Side-chain recognition between a nanobody and a DJ-1/PfpI domain

The target is a bacterial DJ-1/PfpI domain-containing protein, of which the sequence shown may be a single domain. The site spans the face of a helix, a neighbouring strand and the surrounding loops.

Target sequence: MQRLAEKNVLIVIPKDYYMENEFDPVFEAMNSEGANVLVASGKLKEAVGMKTGRTNPDVLIVDAIEGITGDSYVSAAKGVRQVKGVFHGVIVIGGNGARSYLWKDELLRLLLNDRHRSGMVVAAIGSAVPCLGKADLIQSLEVTTEPGNKKAIKEIEDAKAVVVNDPITSHNRIFTVQNANAIESFLNPFIEEVAKTSLK

Starting nanobody (VHH): DVQLVESGGGVVQPGGSLRLSCVASGYTIRNNPVGWYRQAPGKEREKVAHIRRSGRTFYADSAKGRFTISRDESKNTVYLQMNSLRPEDTAAYYCRAFDVLTLEKYWGQGTLVTVSS

Backbone model:
């Protein structure tokens, strides 16, 4: 059945150059499990993929952060409450845009840290894995990333984590995924962890 | 107050077609995802299809290639065109709206679809 009914999953993409073969299967799987899926980015514009893909974010990254609402970003919701614990899972999508736009995104660091501290599940795929290091979530952990991505490996090692050559790693509700080929191995364990989270 | 009213259900033979409608009031379908769920007897409710603000659609595997979701913003209405219907499509079909900023969910009362010889 749909194991993520009543769960909210945020998929974060760079504003451009997102990896379609990471995003598309993740988006499909989360929806197939019945999750409420939102796509977030640094800009509310159509995102250009690494190849020919195009997708539109639903919200800005800042919109997904509990307790941060500004008139310049959120104007529609009267009495915007209940933001804490809003997303039970967050998945950060790689691609060339991850290094260019997500690694240095201070709001993404805050989002990832807040969601994990609240007991929720966080994941990063391929070149997005350094985002978890930037959020100070992977110290002393074994994590994976794109093989041969020297810049991502350096960022991960600078965050005091150990890079391993495994398709996925999982520790304390933190998932890292090597690349698109590993997504099949990632989906079920991630879904099971999100299904265990408390609402709110 | 948000209200969603489904219509278009009925009894149809296998291979037949039905078009479900969901009329919204107190809610603008343009800005948020709207979709269809179904609940077969003895089973849990499941997502069937949705359409997002951008027009991007999702279809469950059971619906792909047979069902088409669409919307008419001028009538504040979402449709589900169901073709090549099978007995396993027999269910109550519910329209659901989802506010992307508040994460609130709004449900219609449902319309029954029966596919039988």
């Amino acid at each position: 059945m749909q194991r993520l009914a009543e769960k909210n999953v945020l998929i974060v993409i760079p504003k451009d150059y997102y990896m379609e073969n990471e995003f598309d299967p993740v988006f499909e799987a989360m929806n197939s499990e019945g999750a409420n899926v939102l796509v977030a980015s640094g800009k509310l514009k159509e995102a250009v993929g690494m190849k020919t893909g195009r997708t539109n974010p639903d919200v800005l990254i800042v919109d997904a952060i509990e307790g941060i609402t500004g008139d310049s970003y959120v104007s529609a919701a009267k009495g915007v409450r209940q933001v804490k614990g809003v997303f039970h899972g967050v998945i950060v999508i790689g691609g060339n845009g991850a290094r260019s736009y997500l690694w240095k995104d201070e709001l993404l660091r805050l989002l990832l840290n807040d969601r994990h501290r609240s007991g929720m599940v966080v994941a990063a795929i391929g070149s997005a894995v350094p985002c978890l290091g930037k959020a100070d979530l992977i110290q002393s952990l074994e994590v994976t990333t794109e093989p041969g991505n020297k810049k991502a490996i350096k960022e991960i090692e600078d965050a005091k984590a150990v890079v391993v050559n495994d398709p996925i790693t999982s520790h304390n509700r933190i998932f890292t995924v090597q690349n698109a080929n590993a997504i099949e191995s990632f989906l079920n364990p991630f879904i099971e962890e999100v299904a265990k989270t408390s609402l709110k | 107050d948000v209200q969603l009213v489904e219509s278009g259900g009925g009894v149809v033979q296998p291979g037949g077609s039905l078009r479900l409608s969901c009329v919204a009031s107190g809610y603008t379908i343009r800005n948020n995802p709207v979709g269809w769920y179904r609940q077969a007897p003895g089973k849990e409710r499941e997502k069937v299809a949705h359409i997002r603000r951008s027009g991007r659609t999702f279809y469950a595997d059971s619906a792909k290639g047979r069902f088409t979701i669409s919307r008419d913003e001028s009538k504040n209405t979402v449709y589900l065109q169901m073709n090549s219907l099978r007995p396993e499509d027999t269910a109550a079909y519910y329209c659901r709206a989802f506010d992307v900023l508040t994460l609130e969910k709004y449900w219609g009362q449902g319309t029954l679809v029966t596919v039988s010889s």

Numbering runs sequentially along each chain, without an antibody scheme. Every structure and binding outcome here is a computed prediction, not an observation.

The binder's CDR2 faces the target's helix around F27 and loop around N56, while CDR3 lies across the strand carrying N36 and L38. Each step alters the binder and is compared with the baseline, the best design so far.

Step 1. The first replacement is L to K at position 101, in CDR3, where leucine grazes target V59. The predicted effect is strongly negative. No reliable bound arrangement emerges, perhaps because a charge is poorly accommodated beside this nonpolar patch.

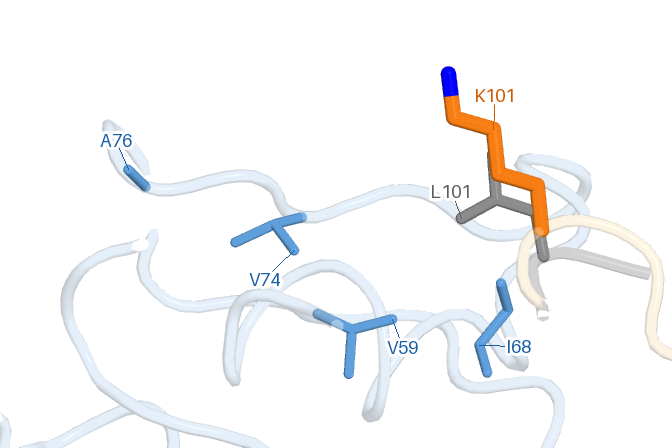
L to K at position 101 near target V59 and I68, with the old side chain gray, the new one orange and target residues blue. In every panel, a dashed line is a polar contact in that particular model; the text goes by what most predictions agree on, which may be fewer bonds.

Step 2. L to F at position 103 alters a CDR3 side chain resting on target L38 and V86. The variant comes out far behind in the prediction. The model cannot place it with confidence; a rigid aromatic ring may fit poorly where leucine sits.

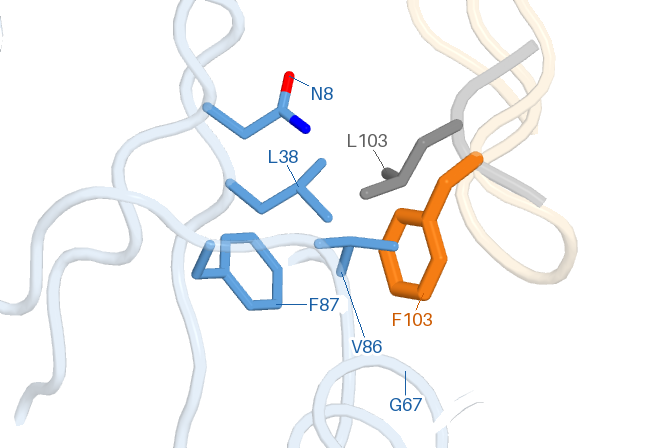
L to F at position 103, with target L38, V86 and F87.

Step 3. CDR2 receives S to T at position 54, R to L at position 56 and Y to N at position 59. The serine lies against target N56, and the tyrosine brushes target E28. The arginine forms a salt bridge with target D24, covers F27 and hydrogen-bonds to T55. Together, their predicted effect is strongly negative. No dependable pose remains, and the responsible replacement cannot be singled out.

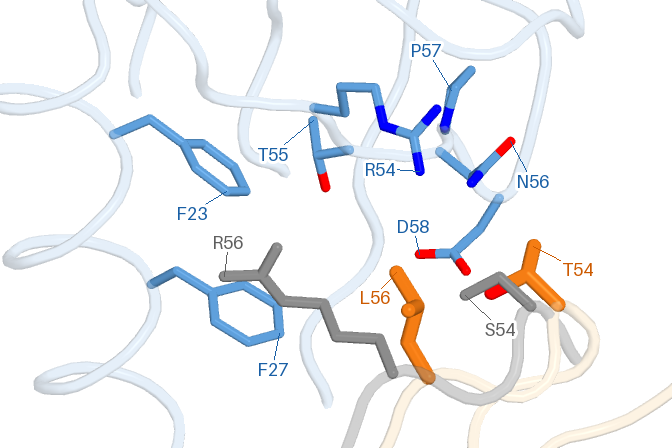
R to L at position 56 and S to T at position 54, near target F27, T55 and N56.

Step 4. F to L at position 98 replaces a CDR3 ring lying on target N36 and L38. This design comes out ahead in the prediction and becomes the baseline. Leucine only skims those residues, but binder L101 gains contact with target R81, and binder L103 with target V83. The smaller side chain may let the loop settle differently.

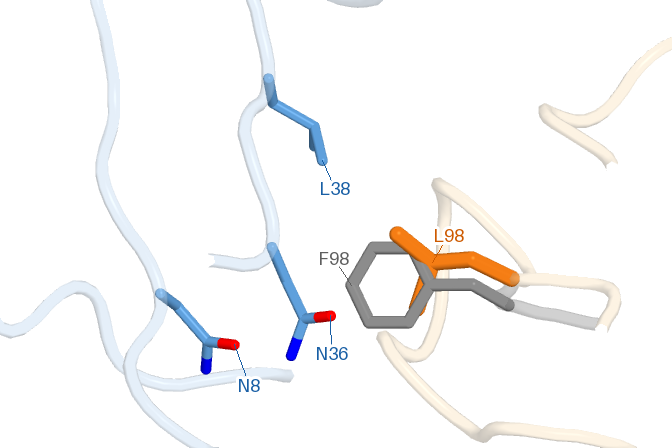
F to L at position 98, beside target N36 and L38.

Step 5. I to V at position 29 and N to L at position 31, in CDR1, accompany E to D at position 104, in CDR3. None of the original residues touches the target consistently. The predicted effect is positive, and all three are carried forward. The new residues also lack steady contacts. However, binder N32 gains a hydrogen bond to target D58, and binder L101 meets target D63, while the contacts with target R81 and V83 disappear. An indirect influence on loop shape is plausible, with no single replacement identifiable as the cause.

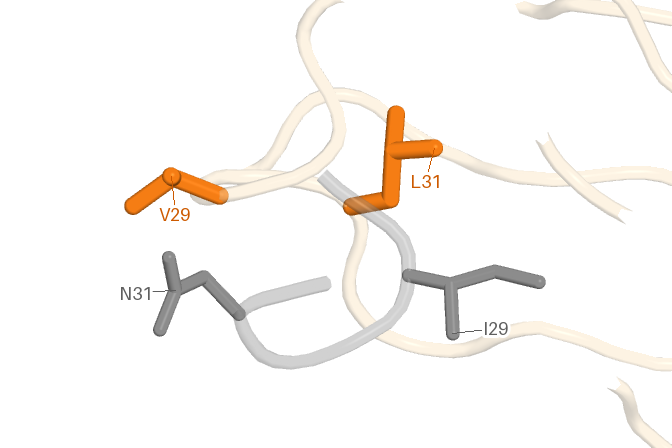
I to V at position 29 and N to L at position 31, with the old binder overlaid on the new pose and no target residue near enough to draw.

Step 6. S to G at position 54 removes the side chain lying against target N56. In the prediction the variant comes out ahead, making it the new baseline. Glycine scarcely touches N56, and binder N32 loses its hydrogen bond, but binder R56 gains one to the backbone of target R54. Glycine's small size and backbone freedom may ease the fit of CDR2.

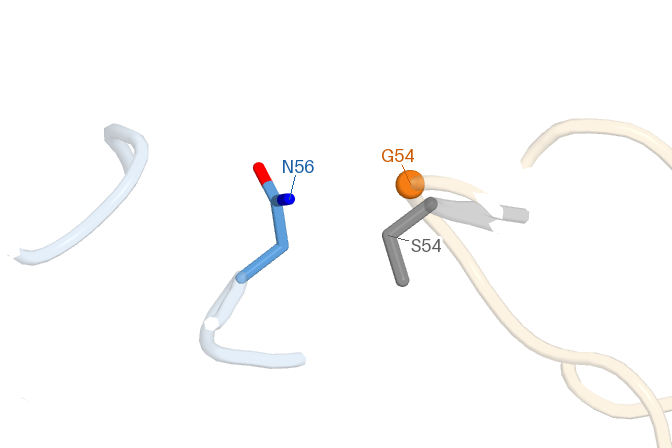
S to G at position 54, next to target N56.

Step 7. This step combines R to V at position 53, F to N at position 58 and L to D at position 101. The arginine skims target L44 and N56 through D58, and the phenylalanine covers target E28, N31 and S32. The leucine rests on target D63, its backbone hydrogen-bonded to K84. The predicted effect is sharply negative. Valine meets target N56, asparagine bonds to E28 and touches N31, and aspartate merely grazes I68. Binder R56 loses its bonds to target R54 and T55. Reduced helix coverage and an acid near target D63 could both contribute.

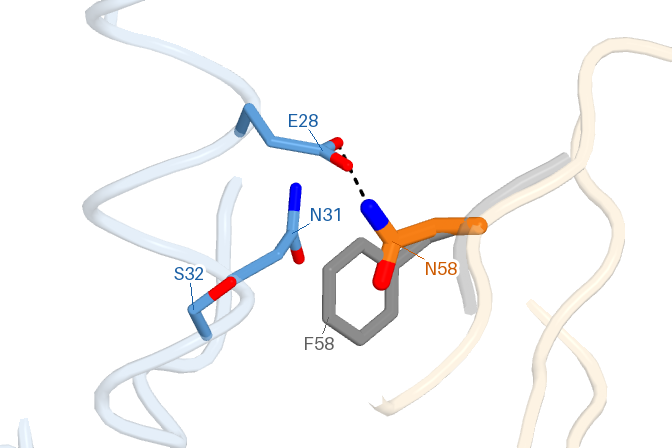
F to N at position 58, against target E28, N31 and S32.

Step 8. R to Y at position 52 joins T to S at position 57 and F to N at position 58. The arginine lies on target F27, bonds to the V37 backbone and pairs with D58. The threonine brushes F27, and the phenylalanine covers the helix. The combination comes out behind in the prediction. Tyrosine contacts target F27 and hydrogen-bonds to N31, serine still brushes F27, and asparagine again bonds to E28 but leaves S32. The new hydrogen bonds may not repay the contacts surrendered.

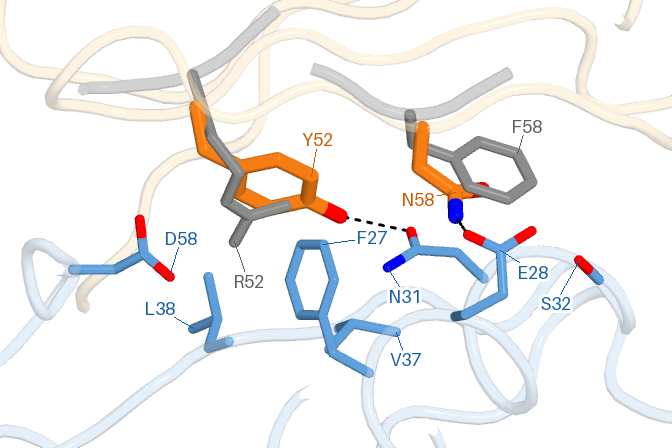
R to Y at position 52 and F to N at position 58, near target F27, E28, N31 and D58.

Step 9. R to S at position 56 shortens a side chain engaging target D24, F27, R54 and T55. The predicted effect is neutral, and the baseline stands. Serine makes no steady contact, but binder R52 trades its bond to target V37 for bonds to T55 and the N56 backbone, which may compensate.

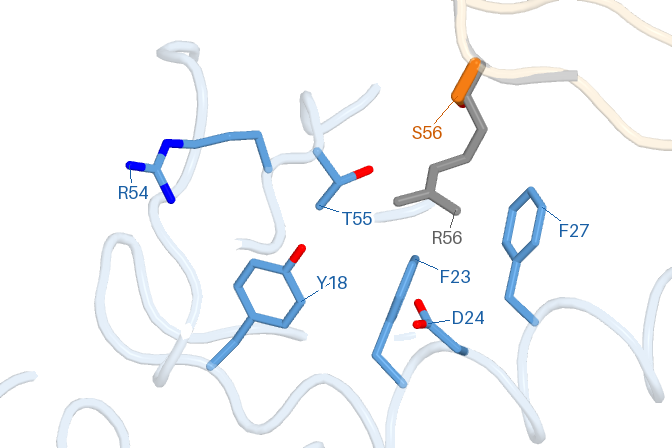
R to S at position 56, with target D24, F27, R54 and T55.

Step 10. R to L at position 53 changes the residue skimming target L44, N56, P57 and D58. Here the predicted effect is negative. Leucine grazes only N56, although binder N32 regains its bond to target D58. Losing a positive charge near that aspartate may matter, but such light contacts explain little.

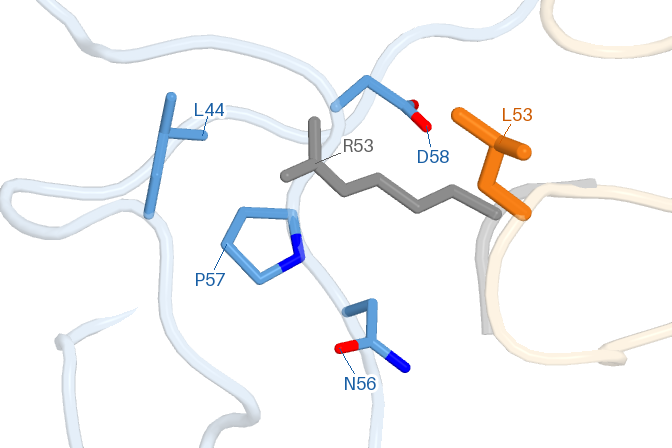
R to L at position 53, near target L44, N56 and D58.

Step 11. R to F at position 52 exchanges the residue engaging target F27, V37 and D58. The variant comes out about level in the prediction and is not adopted. Phenylalanine keeps only the F27 contact, suggesting that aromatic packing can offset the lost polar bonds.

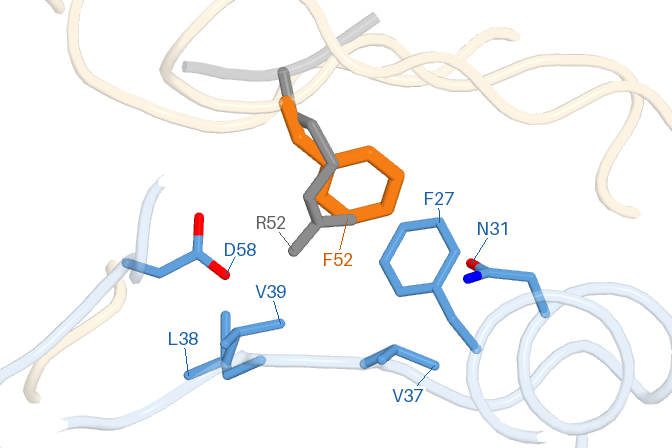
R to F at position 52, with target F27, V37 and D58.

Step 12. G to V at position 54 comes with R to Q at position 96 and V to W at position 100. The glycine grazes target N56, the arginine hydrogen-bonds to N36, and the valine sits on L38, D58 and V59. The design falls far behind in the prediction. Its placement is uncertain; added bulk at 54 or 100 and the lost arginine are all possible causes.

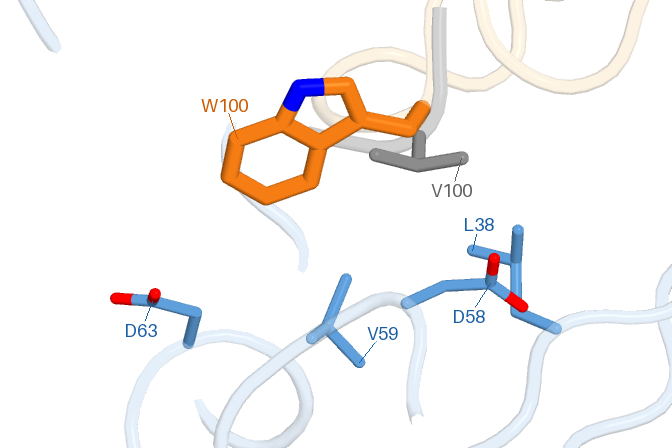
V to W at position 100, near target L38, D58 and V59.

Step 13. V to P at position 100 alters that same valine on target L38, D58 and V59. The predicted effect is negligible, so valine stays. Proline retains only L38, which may be enough for a compact nonpolar residue here.

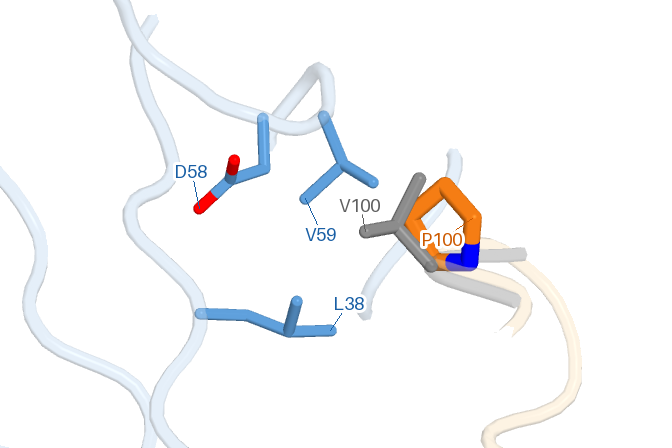
V to P at position 100, with target L38, D58 and V59.

Step 14. The replacements are R to K at position 30, R to P at position 52 and K to V at position 105. Binder R30 has no steady contact, R52 engages target F27, V37 and D58, and K105 brushes target N36. Their predicted effect is heavily negative. Contacts at 30 and 105 are unchanged, but proline leaves target F27 and only grazes D58, and binder R56 loses its bond to target T55. Proline is the likeliest cause, though it is not tested alone.

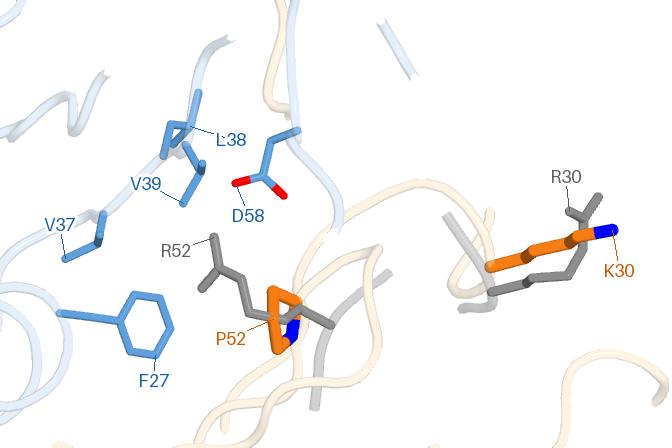
R to P at position 52 and R to K at position 30, with target F27, V37 and D58.

Step 15. L to M at position 103 changes a residue now nestled against target N8, L38, V86 and F87. The prediction puts the two designs roughly level, and leucine is retained. Methionine preserves these contacts and adds target N36. Its flexible chain probably adapts where phenylalanine cannot.

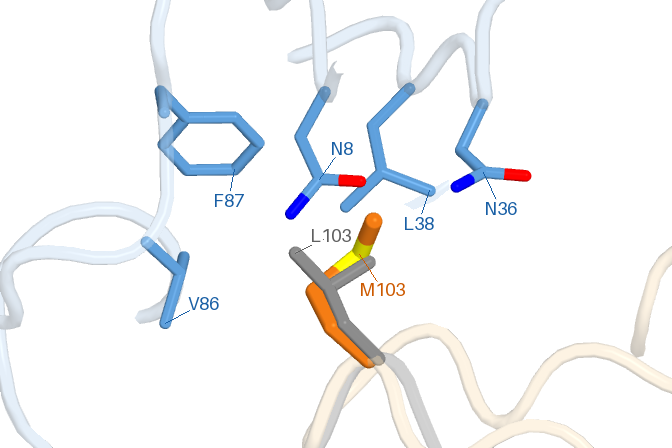
L to M at position 103, among target N8, L38, V86 and F87.

Step 16. R to K at position 52 accompanies F to Y at position 58 and L to G at position 101. The original residues respectively engage target F27, V37 and D58; E28, N31 and S32; and D63 and K84. This variant comes out far behind in the prediction. Lysine keeps F27 and D58 but not V37, tyrosine keeps the helix contacts, and glycine only skims K84. The loss of leucine is a plausible, though unisolated, cause.

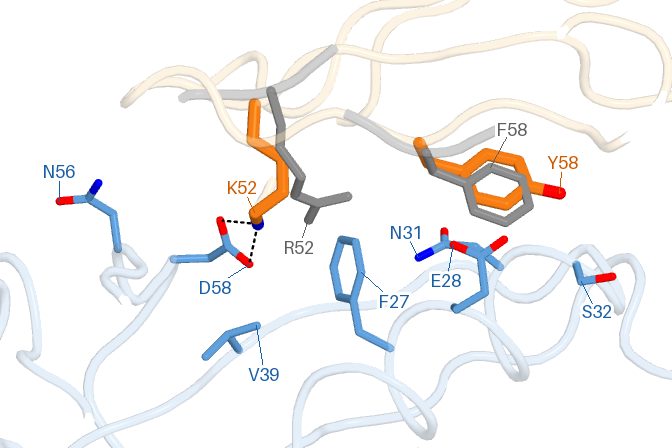
R to K at position 52 and F to Y at position 58, near target F27, E28, N31 and D58.

The best design overall is the baseline from step 6, carrying V29, L31, G54, L98 and D104. It comes out far ahead of the start in the prediction, with a confidently modelled interface.

Final nanobody: DVQLVESGGGVVQPGGSLRLSCVASGYTVRLNPVGWYRQAPGKEREKVAHIRRGGRTFYADSAKGRFTISRDESKNTVYLQMNSLRPEDTAAYYCRALDVLTLDKYWGQGTLVTVSS

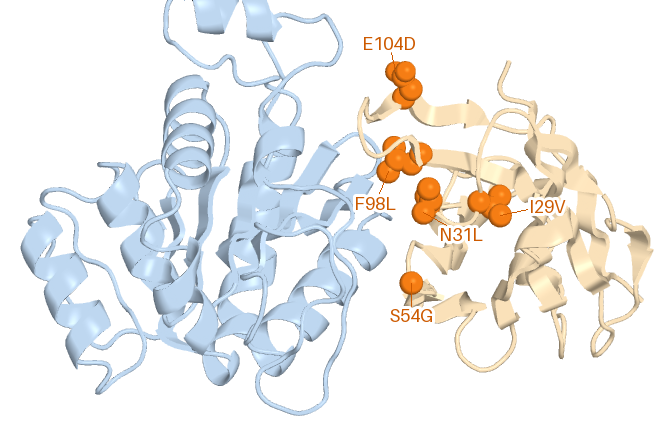
The final complex, with the target pale blue, the binder pale orange and side chains differing from the start as orange spheres.

For this target, the predictions favor nonpolar CDR3 side chains of moderate size: leucine over phenylalanine at binder position 98, valine or proline at 100 against target L38, leucine at 101, and leucine or methionine at 103 beside target V86 and F87. They disfavor lysine at 101 and phenylalanine at 103.

In CDR2, they favor glycine at 54, arginine over leucine at 53, and arginine or phenylalanine at 52 to cover target F27. Binder R56 is well connected, yet serine serves about equally. Phenylalanine at 58 appears worth keeping, while proline at 52, branched residues at 54 and tryptophan at 100 appear worth avoiding, although that evidence comes only from combined replacements. Binder K47, K64 and R96 supply modelled polar contacts to target N31, E28 and N36, respectively, but their individual importance is untested.